A methionine, flanked in sequence by a glutamate and a lysine, lies in a helix of ribosome-binding factor A from Chloroflexota. This protein, possibly a single domain of it here, is the target, and the binder is a nanobody.

Target: MQASRRTERVNVLLRQKLSEIIAQEMKDPRLAHIITIVHVGISRDLRHAKVFTSVLGGPEESNAAVETLNAASGFLRRELTTRVSLKTIPFLSFILDNSIEEGTYILRKITEVGSKDSSEDTSDEQ

Starting nanobody: DVQLQESGGGLVQAGGSLRLSCAASGSSILGFSSGWWRQAPGKEREFVARIQLAILTELADSVKGRFTISIDSAENTLALQMNRLKPEDTAVYYCFAYLGGDYWGQGTQVTVSS

Predicted structure:
């Protein structure tokens, strides 16, 4: 419980500070509407953090944005060191968030009870 | 070590077109911000166009509707398509990328004759 609570506080802090850094480094306020950090999942040893990122746009724009954030991850990590008081600043990996798509798939499987083709049901599982 | 190399500059008559290209080596051209700046003789370097996070493009007011900026990630290049060129567009054009640090190309001369 305490490790989980500590990890949750770190995740929330990282989400907040990364969102601030990205907004500050972008000079176009429209970017704040396009890029959203949904969730941060830090590893137990606090050395690595997965940064789940939602991108408003098509698949091509979404993949390019995440690729760009990963290319800049060293810079973003350095900016964190000046903005948070953590013993260890994690290495960052930006991942495209597809939670809406996953939720839709689950609902579709439930609605399609009696469907003869089970391969449909497994193509987009969590 | 990251290097940016511009190409495609030259002499063109007013109303003509040029396409500038910037090839990156040592890193992806996909940077936090990548773009083009230019410097005319006796003037300070000025912003022309940029792409942020490969999503948002911004163009200087003086080139809107005439210039287009794009990235070709397969070729690792940044391009500037310049149409309806005017003598006022005469300058050295510099490729710029923010790739965890500031990187500048050496520049390519664009000259637009009247």
């Amino acid at each position: 419980m305490q490790a989980s609570r500590r990890t949750e506080r770190v995740n929330v802090l990282l989400r907040q500070k990364l969102s601030e850094i990205i907004a500050q480094e972008m000079k176009d306020p429209r970017l704040a509407h396009i890029i959203t950090i949904v969730h941060v999942g830090i590893s137990r040893d606090l050395r690595h953090a997965k940064v789940f990122t939602s991108v408003l746009g098509g698949p091509e724009e979404s993949n390019a944005a995440v690729e760009t954030l990963n290319a800049a991850s060293g810079f973003l990590r350095r900016e964190l060191t000046t903005r948070v008081s953590l013993k260890t600043i994690p290495f960052l990996s930006f991942i495209l968030d597809n939670s809406i798509e996953e939720g839709t798939y689950i609902l579709r499987k439930i609605t399609e009870v009696g469907s003869k083709d089970s391969s449909e049901d497994t193509s987009d599982e969590q | 070590d990251v290097q940016l190399q511009e190409s495609g500059g030259g002499l063109v008559q007013a109303g003509g077109s040029l396409r500038l290209s910037c090839a990156a080596s040592g890193s992806s051209i996909l940077g936090f911000s990548s773009g083009w700046w230019r410097q005319a003789p006796g003037k300070e370097r000025e912003f022309v166009a940029r792409i942020q996070l490969a999503i948002l493009t911004e163009l200087a007011d003086s080139v809107k509707g005439r210039f287009t900026i794009s990235i070709d990630s397969a070729e690792n290049t940044l391009a500037l398509q310049m149409n309806r060129l005017k003598p006022e567009d005469t300058a050295v054009y510099y490729c710029f990328a923010y790739l965890g640090g500031d990187y500048w190309g050496q520049g390519t001369q664009v000259t637009v004759s009247s």

All structures and binding outcomes here are computed, not measured. Residues are numbered sequentially along each chain, not by an antibody scheme. Every mutation is in the binder, and each candidate is made from the running best, initially the starting nanobody.

## Candidate 1

In CDR2, Leu53 rests against target Met26, Ile35, Thr68 and Leu69, and Ala54 against target Ala64. Tyr98 in CDR3 grazes target Phe75. Does predicted binding get worse or better with Leu53Val + Ala54Pro + Tyr98Thr?

Result: Worse, most likely. No reliable binding arrangement emerges. Valine may fall short of the hydrophobic patch, or proline may distort the loop, but the mutations cannot be judged separately.

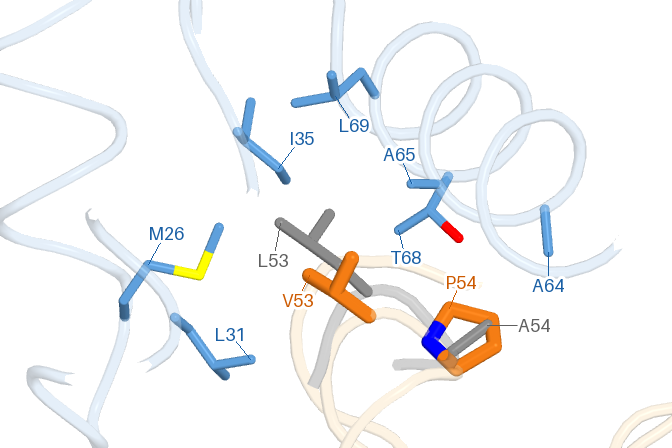
Leu53Val and Ala54Pro near target Met26, Ile35, Ala64 and Leu69, with old side chains gray, new ones orange and target residues blue. Here and below, any dashes link polar atoms that lie close in one sampled model; the text follows the consensus of the predictions, so the two can differ.

## Candidate 2

Arg50 in CDR2 has no consistent contact with the target. Would Arg50Tyr change predicted binding?

Result: Yes, it weakens, and the complex cannot be modelled with confidence. Contacts do not explain this; arginine may support the binder's own structure.

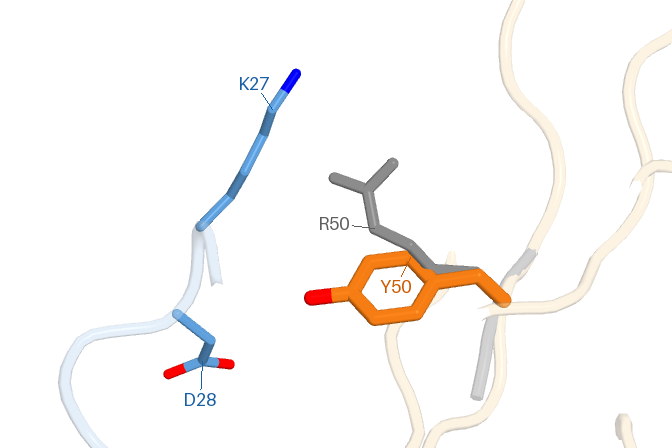
Arg50Tyr laid onto the earlier pose, near target Lys27 and Asp28.

## Candidate 3

Gly31 in CDR1 just brushes target Thr68. Does Gly31Ser reduce predicted affinity?

Result: No, affinity seems to increase, and this becomes the running best. Serine also only brushes Thr68, so the gain may come from a less flexible loop.

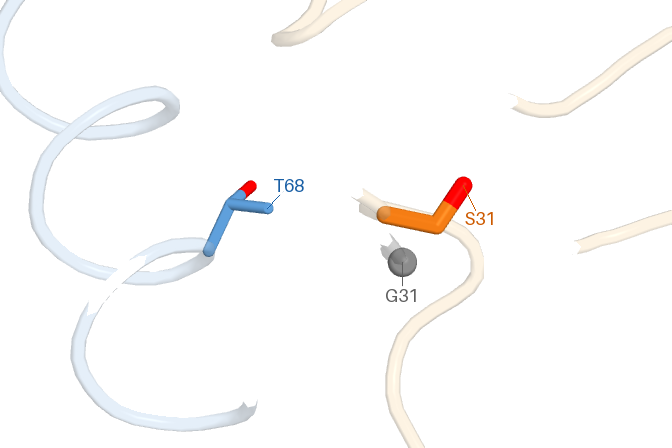
Gly31Ser beside target Thr68.

## Candidate 4

Ser28 and Ile29 in CDR1 make no lasting target contact, while Tyr98 now hydrogen-bonds to target Glu25. Is Ser28Pro + Ile29Val + Tyr98Arg expected to bind worse or better?

Result: Better, most likely, and all three are carried forward. Pro28 meets target Ala71, Val29 stays clear, and Arg98 lies against target Glu25 and Lys27, despite sharing the lysine's charge. Binder Leu99 reaches target Phe75, and the Gly100 backbone hydrogen-bonds to Glu25. Both loops may be better seated, though no single mutation can take the credit.

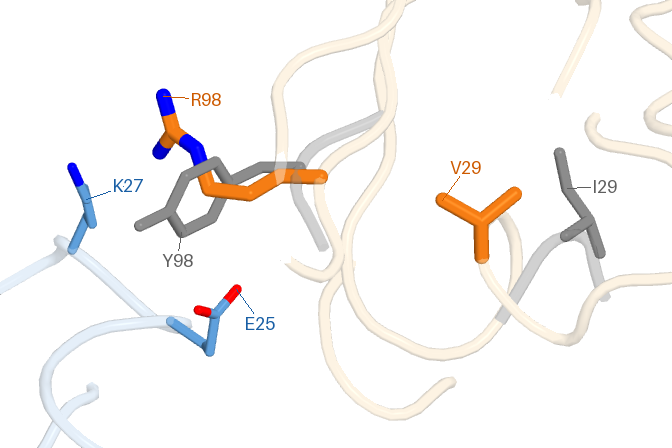
Tyr98Arg and Ile29Val with target Glu25 and Lys27, the old binder laid onto the new pose.

## Candidate 5

Phe32 in CDR1 sits against target Glu25, Thr68 and Ala72. Would Phe32Pro be predicted to bind any differently from the running best?

Result: Yes, more weakly. The binder shifts, and proline touches target Met26 and Ala72. Its small ring probably cannot fill the space that phenylalanine occupies between the helices.

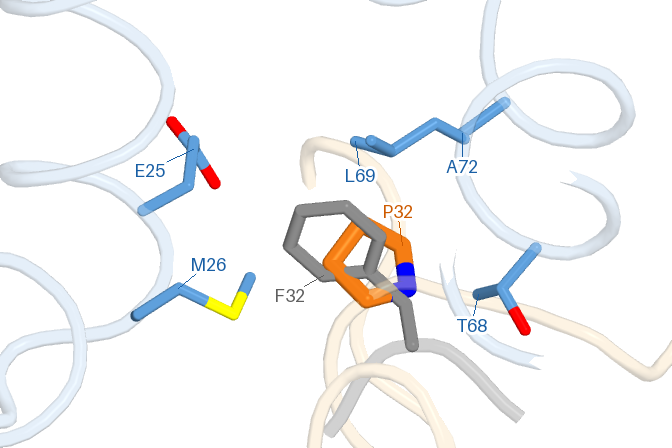
Phe32Pro among target Glu25, Met26, Thr68 and Ala72.

## Candidate 6

Gly100 in CDR3 hydrogen-bonds through its backbone to target Glu25. Does Gly100Leu lower the computed affinity?

Result: Yes, it seems to fall. Leucine keeps the bond and adds contact with target Glu25, Phe75 and Glu79, while binder Leu56 loses target Ile34. Added contact need not help, and the loop may prefer glycine's backbone freedom.

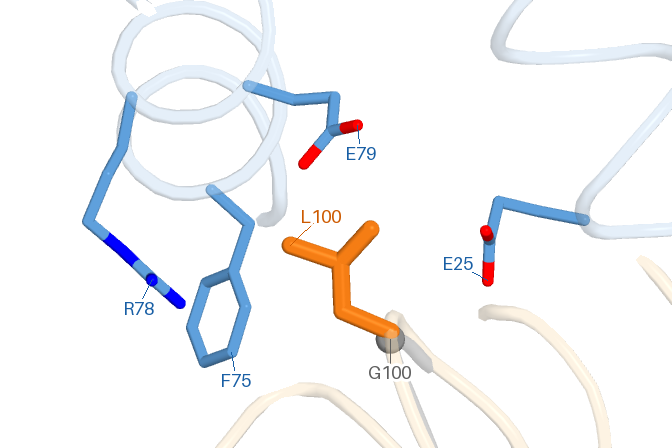
Gly100Leu near target Glu25, Phe75 and Glu79.

## Candidate 7

Leu99 in CDR3 leans on target Ala72 and Phe75. Does modelled binding get worse or better with Leu99Lys?

Result: Worse, most likely. Lysine keeps Phe75 but loses Ala72, and binder Pro28 leaves target Ala71. A charged tip probably suits this nonpolar surface poorly.

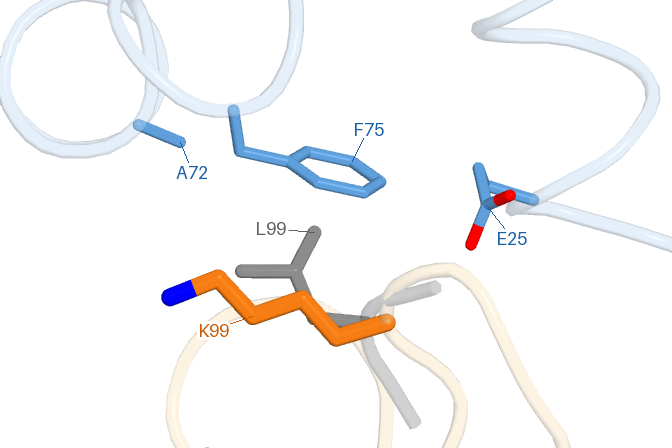
Leu99Lys beside target Ala72 and Phe75.

## Candidate 8

Arg50 now has a glancing contact with target Asp28. Would Arg50Phe alter the expected binding?

Result: Yes, it weakens. The new ring and binder Phe96 both reach target Lys27, while Leu99 loses target Ala72. Removing a positive charge near Asp28 may be part of the cost.

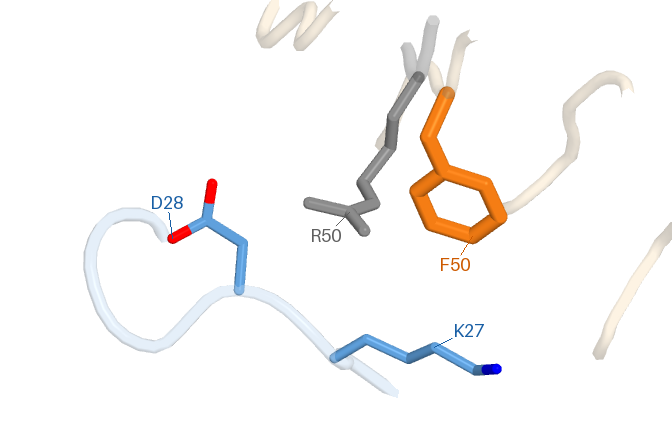
Arg50Phe near target Lys27 and Asp28.

## Candidate 9

Ser31 lightly touches target Thr68. In CDR2, Ile55 contacts target Glu61 and Ala65, and Leu56 contacts target Leu31 and Ile34. Does Ser31Leu + Ile55Arg + Leu56Ser reduce predicted affinity?

Result: Yes, it seems to drop sharply, leaving no dependable model of the complex. Making the hydrophobic CDR2 pair polar is a plausible cause, although leucine at 31 could also crowd the interface.

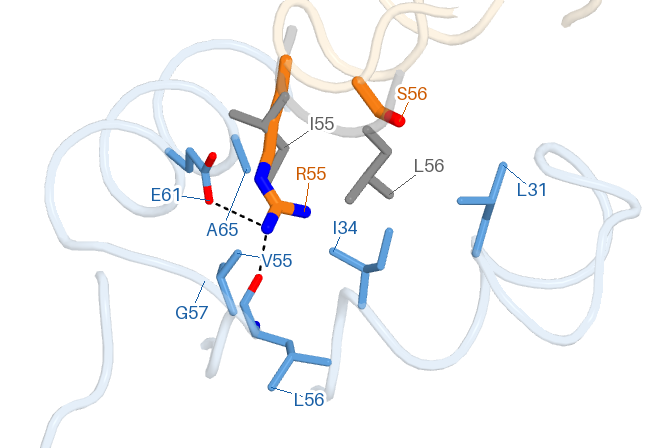
Ile55Arg and Leu56Ser near target Leu31, Ile34, Glu61 and Ala65.

## Candidate 10

Ser33 in CDR1 has no regular partner on the target. Is binding predicted to get worse or better with Ser33Lys?

Result: Much better, most likely, making this the running best. Lysine lies along target Met26 and hydrogen-bonds to its backbone. The binder shifts: Ser31 hydrogen-bonds to target Thr68, Phe32 regains Met26, and Val29 replaces Pro28 against target Ala71. Lysine seems to have the reach to bond a backbone carbonyl while letting CDR1 settle closely.

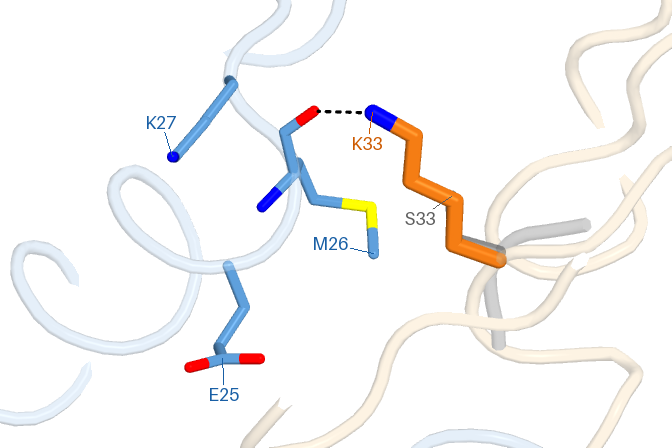
Ser33Lys beside target Glu25, Met26 and Lys27.

## Candidate 11

Leu99 now contacts just Phe75 on the target. Would Leu99Ile change the computed binding?

Result: No, it is essentially the same, and leucine stays. Isoleucine also meets Phe75, suggesting that either branched hydrophobic side chain serves.

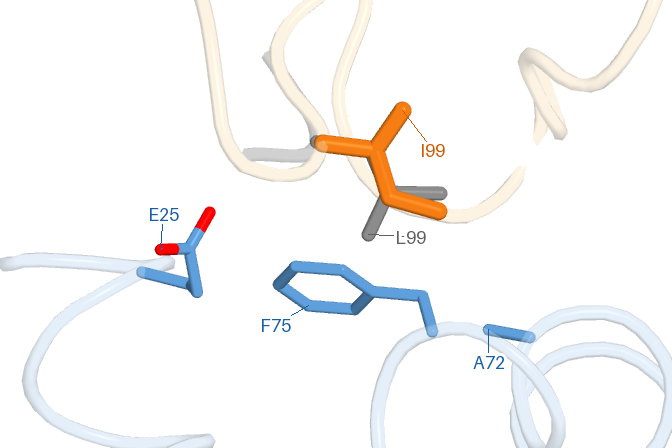
Leu99Ile near target Ala72 and Phe75.

## Candidate 12

In the running best, Arg50 again lacks a steady target contact. Does Arg50Pro reduce the expected affinity?

Result: Yes, it seems to fall steeply. Proline makes no contact either, but binder Val29 loses target Ala71 and Ser31 loses its bond to target Thr68. As tyrosine and phenylalanine also fare worse, arginine probably helps indirectly, through its charge or by supporting the loops.

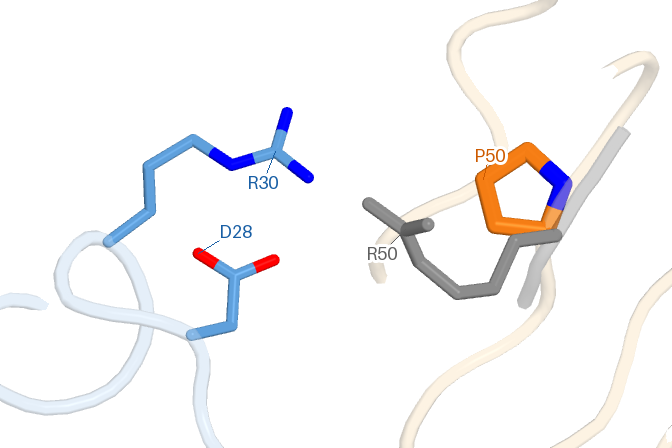
Arg50Pro with target Asp28 and Arg30.

## Candidate 13

Val29 touches target Ala71, Ile55 target Glu61 and Ala65, and Leu56 target Leu31. Does predicted binding get worse or better with Val29Ala + Ile55Asp + Leu56Tyr?

Result: Worse, most likely. Tyr56 hydrogen-bonds to target Arg30 and contacts Leu31 and Ile34, but Ala29 loses its partner and Asp55 sits by the like-charged Glu61. The binder shifts, and Ser31's bond to target Thr68 breaks. Repulsion may contribute, and tyrosine's own effect remains unknown.

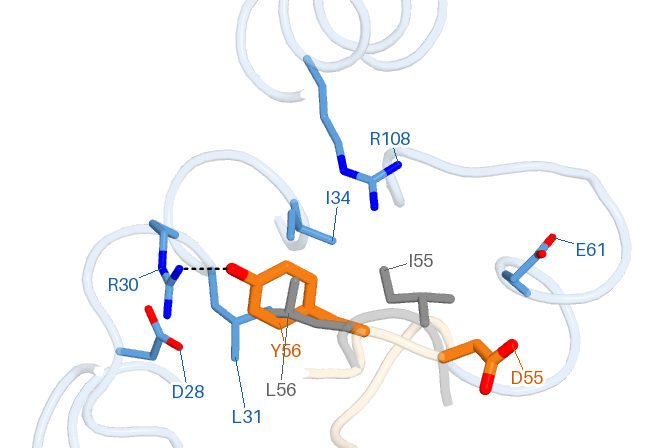
Leu56Tyr and Ile55Asp near target Arg30, Leu31, Ile34 and Glu61, the old binder laid onto the new pose.

## Candidate 14

Gly100 still makes its backbone hydrogen bond to target Glu25. Would Gly100Thr be expected to bind any differently?

Result: Yes, more weakly. Threonine touches target Phe75 but loses that bond, and binder Glu58 loses a salt bridge to target Arg30. Since leucine keeps the bond and still does worse, glycine's small size or flexibility is the likelier common explanation.

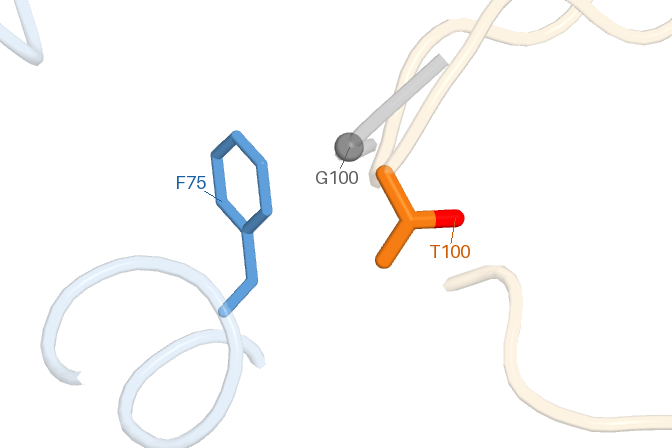
Gly100Thr beside target Phe75, the old binder laid onto the new pose.

## Candidate 15

Lys33 lies against target Met26 and bonds to its backbone. Does Lys33Arg lower predicted affinity?

Result: Yes, it seems to drop greatly. Arginine keeps both interactions, yet binder Val29 leaves target Ala71 and Ser31 loses its bond to target Thr68. The bulkier tip may unsettle CDR1, so charge and a hydrogen bond appear insufficient.

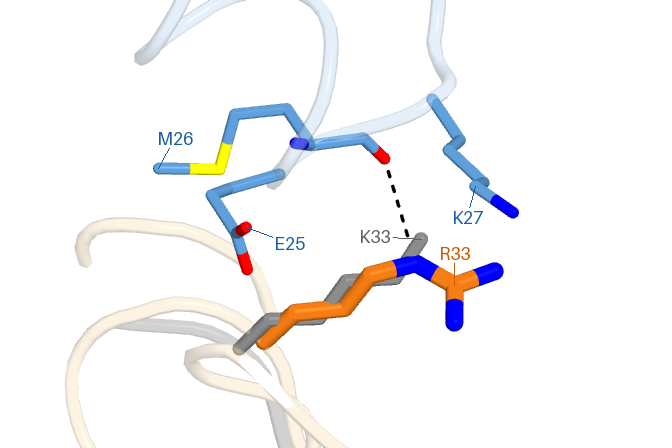
Lys33Arg beside target Glu25, Met26 and Lys27.

## Candidate 16

Leu53 nestles among target Met26, Leu31, Ile35 and Leu69. Is Leu53Lys predicted to bind worse or better?

Result: Far worse, most likely, with no trustworthy placement on the target. Burying a charge among these hydrophobic side chains is probably too costly.

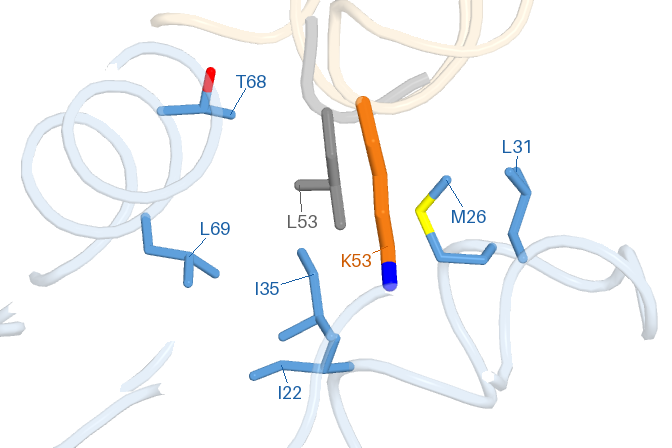
Leu53Lys among target Met26, Leu31, Ile35 and Leu69.

## Candidate 17

Gly101 in CDR3 makes no sustained target contact. Would Gly101Pro change modelled binding?

Result: Yes, it becomes much weaker. Proline has no target partner either, but binder Ser31 and Phe32 lose their interactions with target Thr68, and Val29 leaves Ala71. A constrained CDR3 may disturb neighbouring CDR1.

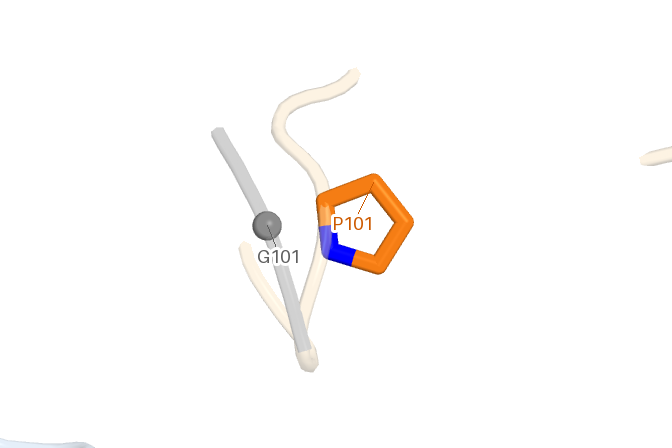
Gly101Pro, with no target residue close enough to be drawn.

## Candidate 18

Lys33 retains its side-chain contact and hydrogen bond with target Met26. Does Lys33Gly reduce the computed affinity?

Result: Yes, it seems to fall heavily. Glycine loses Met26, and the Val29 contact and Ser31 hydrogen bond disappear, as with arginine. Lysine's particular length and shape seem to hold CDR1 in place.

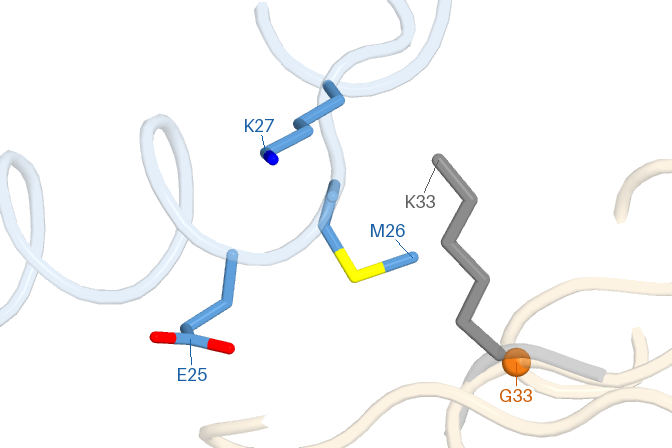
Lys33Gly near target Glu25, Met26 and Lys27.

## What the target wants

The best design overall is candidate 10, which carries Ser28Pro + Ile29Val + Gly31Ser + Ser33Lys + Tyr98Arg. Its interface is modelled with confidence, and it is predicted to bind far better than the starting nanobody.

Final nanobody: DVQLQESGGGLVQAGGSLRLSCAASGSPVLSFKSGWWRQAPGKEREFVARIQLAILTELADSVKGRFTISIDSAENTLALQMNRLKPEDTAVYYCFARLGGDYWGQGTQVTVSS

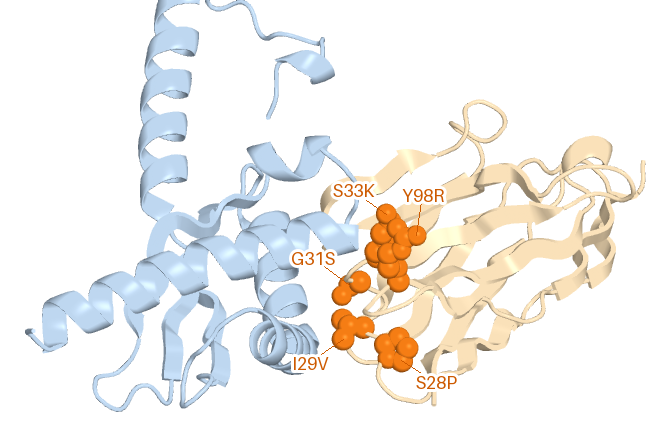
The final complex, with the target pale blue, the binder pale orange and side chains that differ from the start as orange spheres.

The predictions favor a hydrophobic core around target Met26, with binder Leu53 in the patch it forms with Leu31, Ile35 and Leu69, and binder Phe32 spanning Met26, Thr68 and Ala72. Binder Ala54, Ile55 and Leu56 extend this surface, though they are changed only in combinations. Leucine or isoleucine at binder position 99 suits target Phe75.

Around that core, they favor lysine specifically at binder position 33 for the Met26 backbone, serine at 31 for target Thr68, and glycine at 100 beside target Glu25. Pro28, Val29 and Arg98 are supported only as a group.

They disfavor lysine at binder positions 53 and 99, proline at 32 and 101, larger residues at 100, and probably an acid facing target Glu61. They also favor keeping binder Arg50, despite how little it touches the target.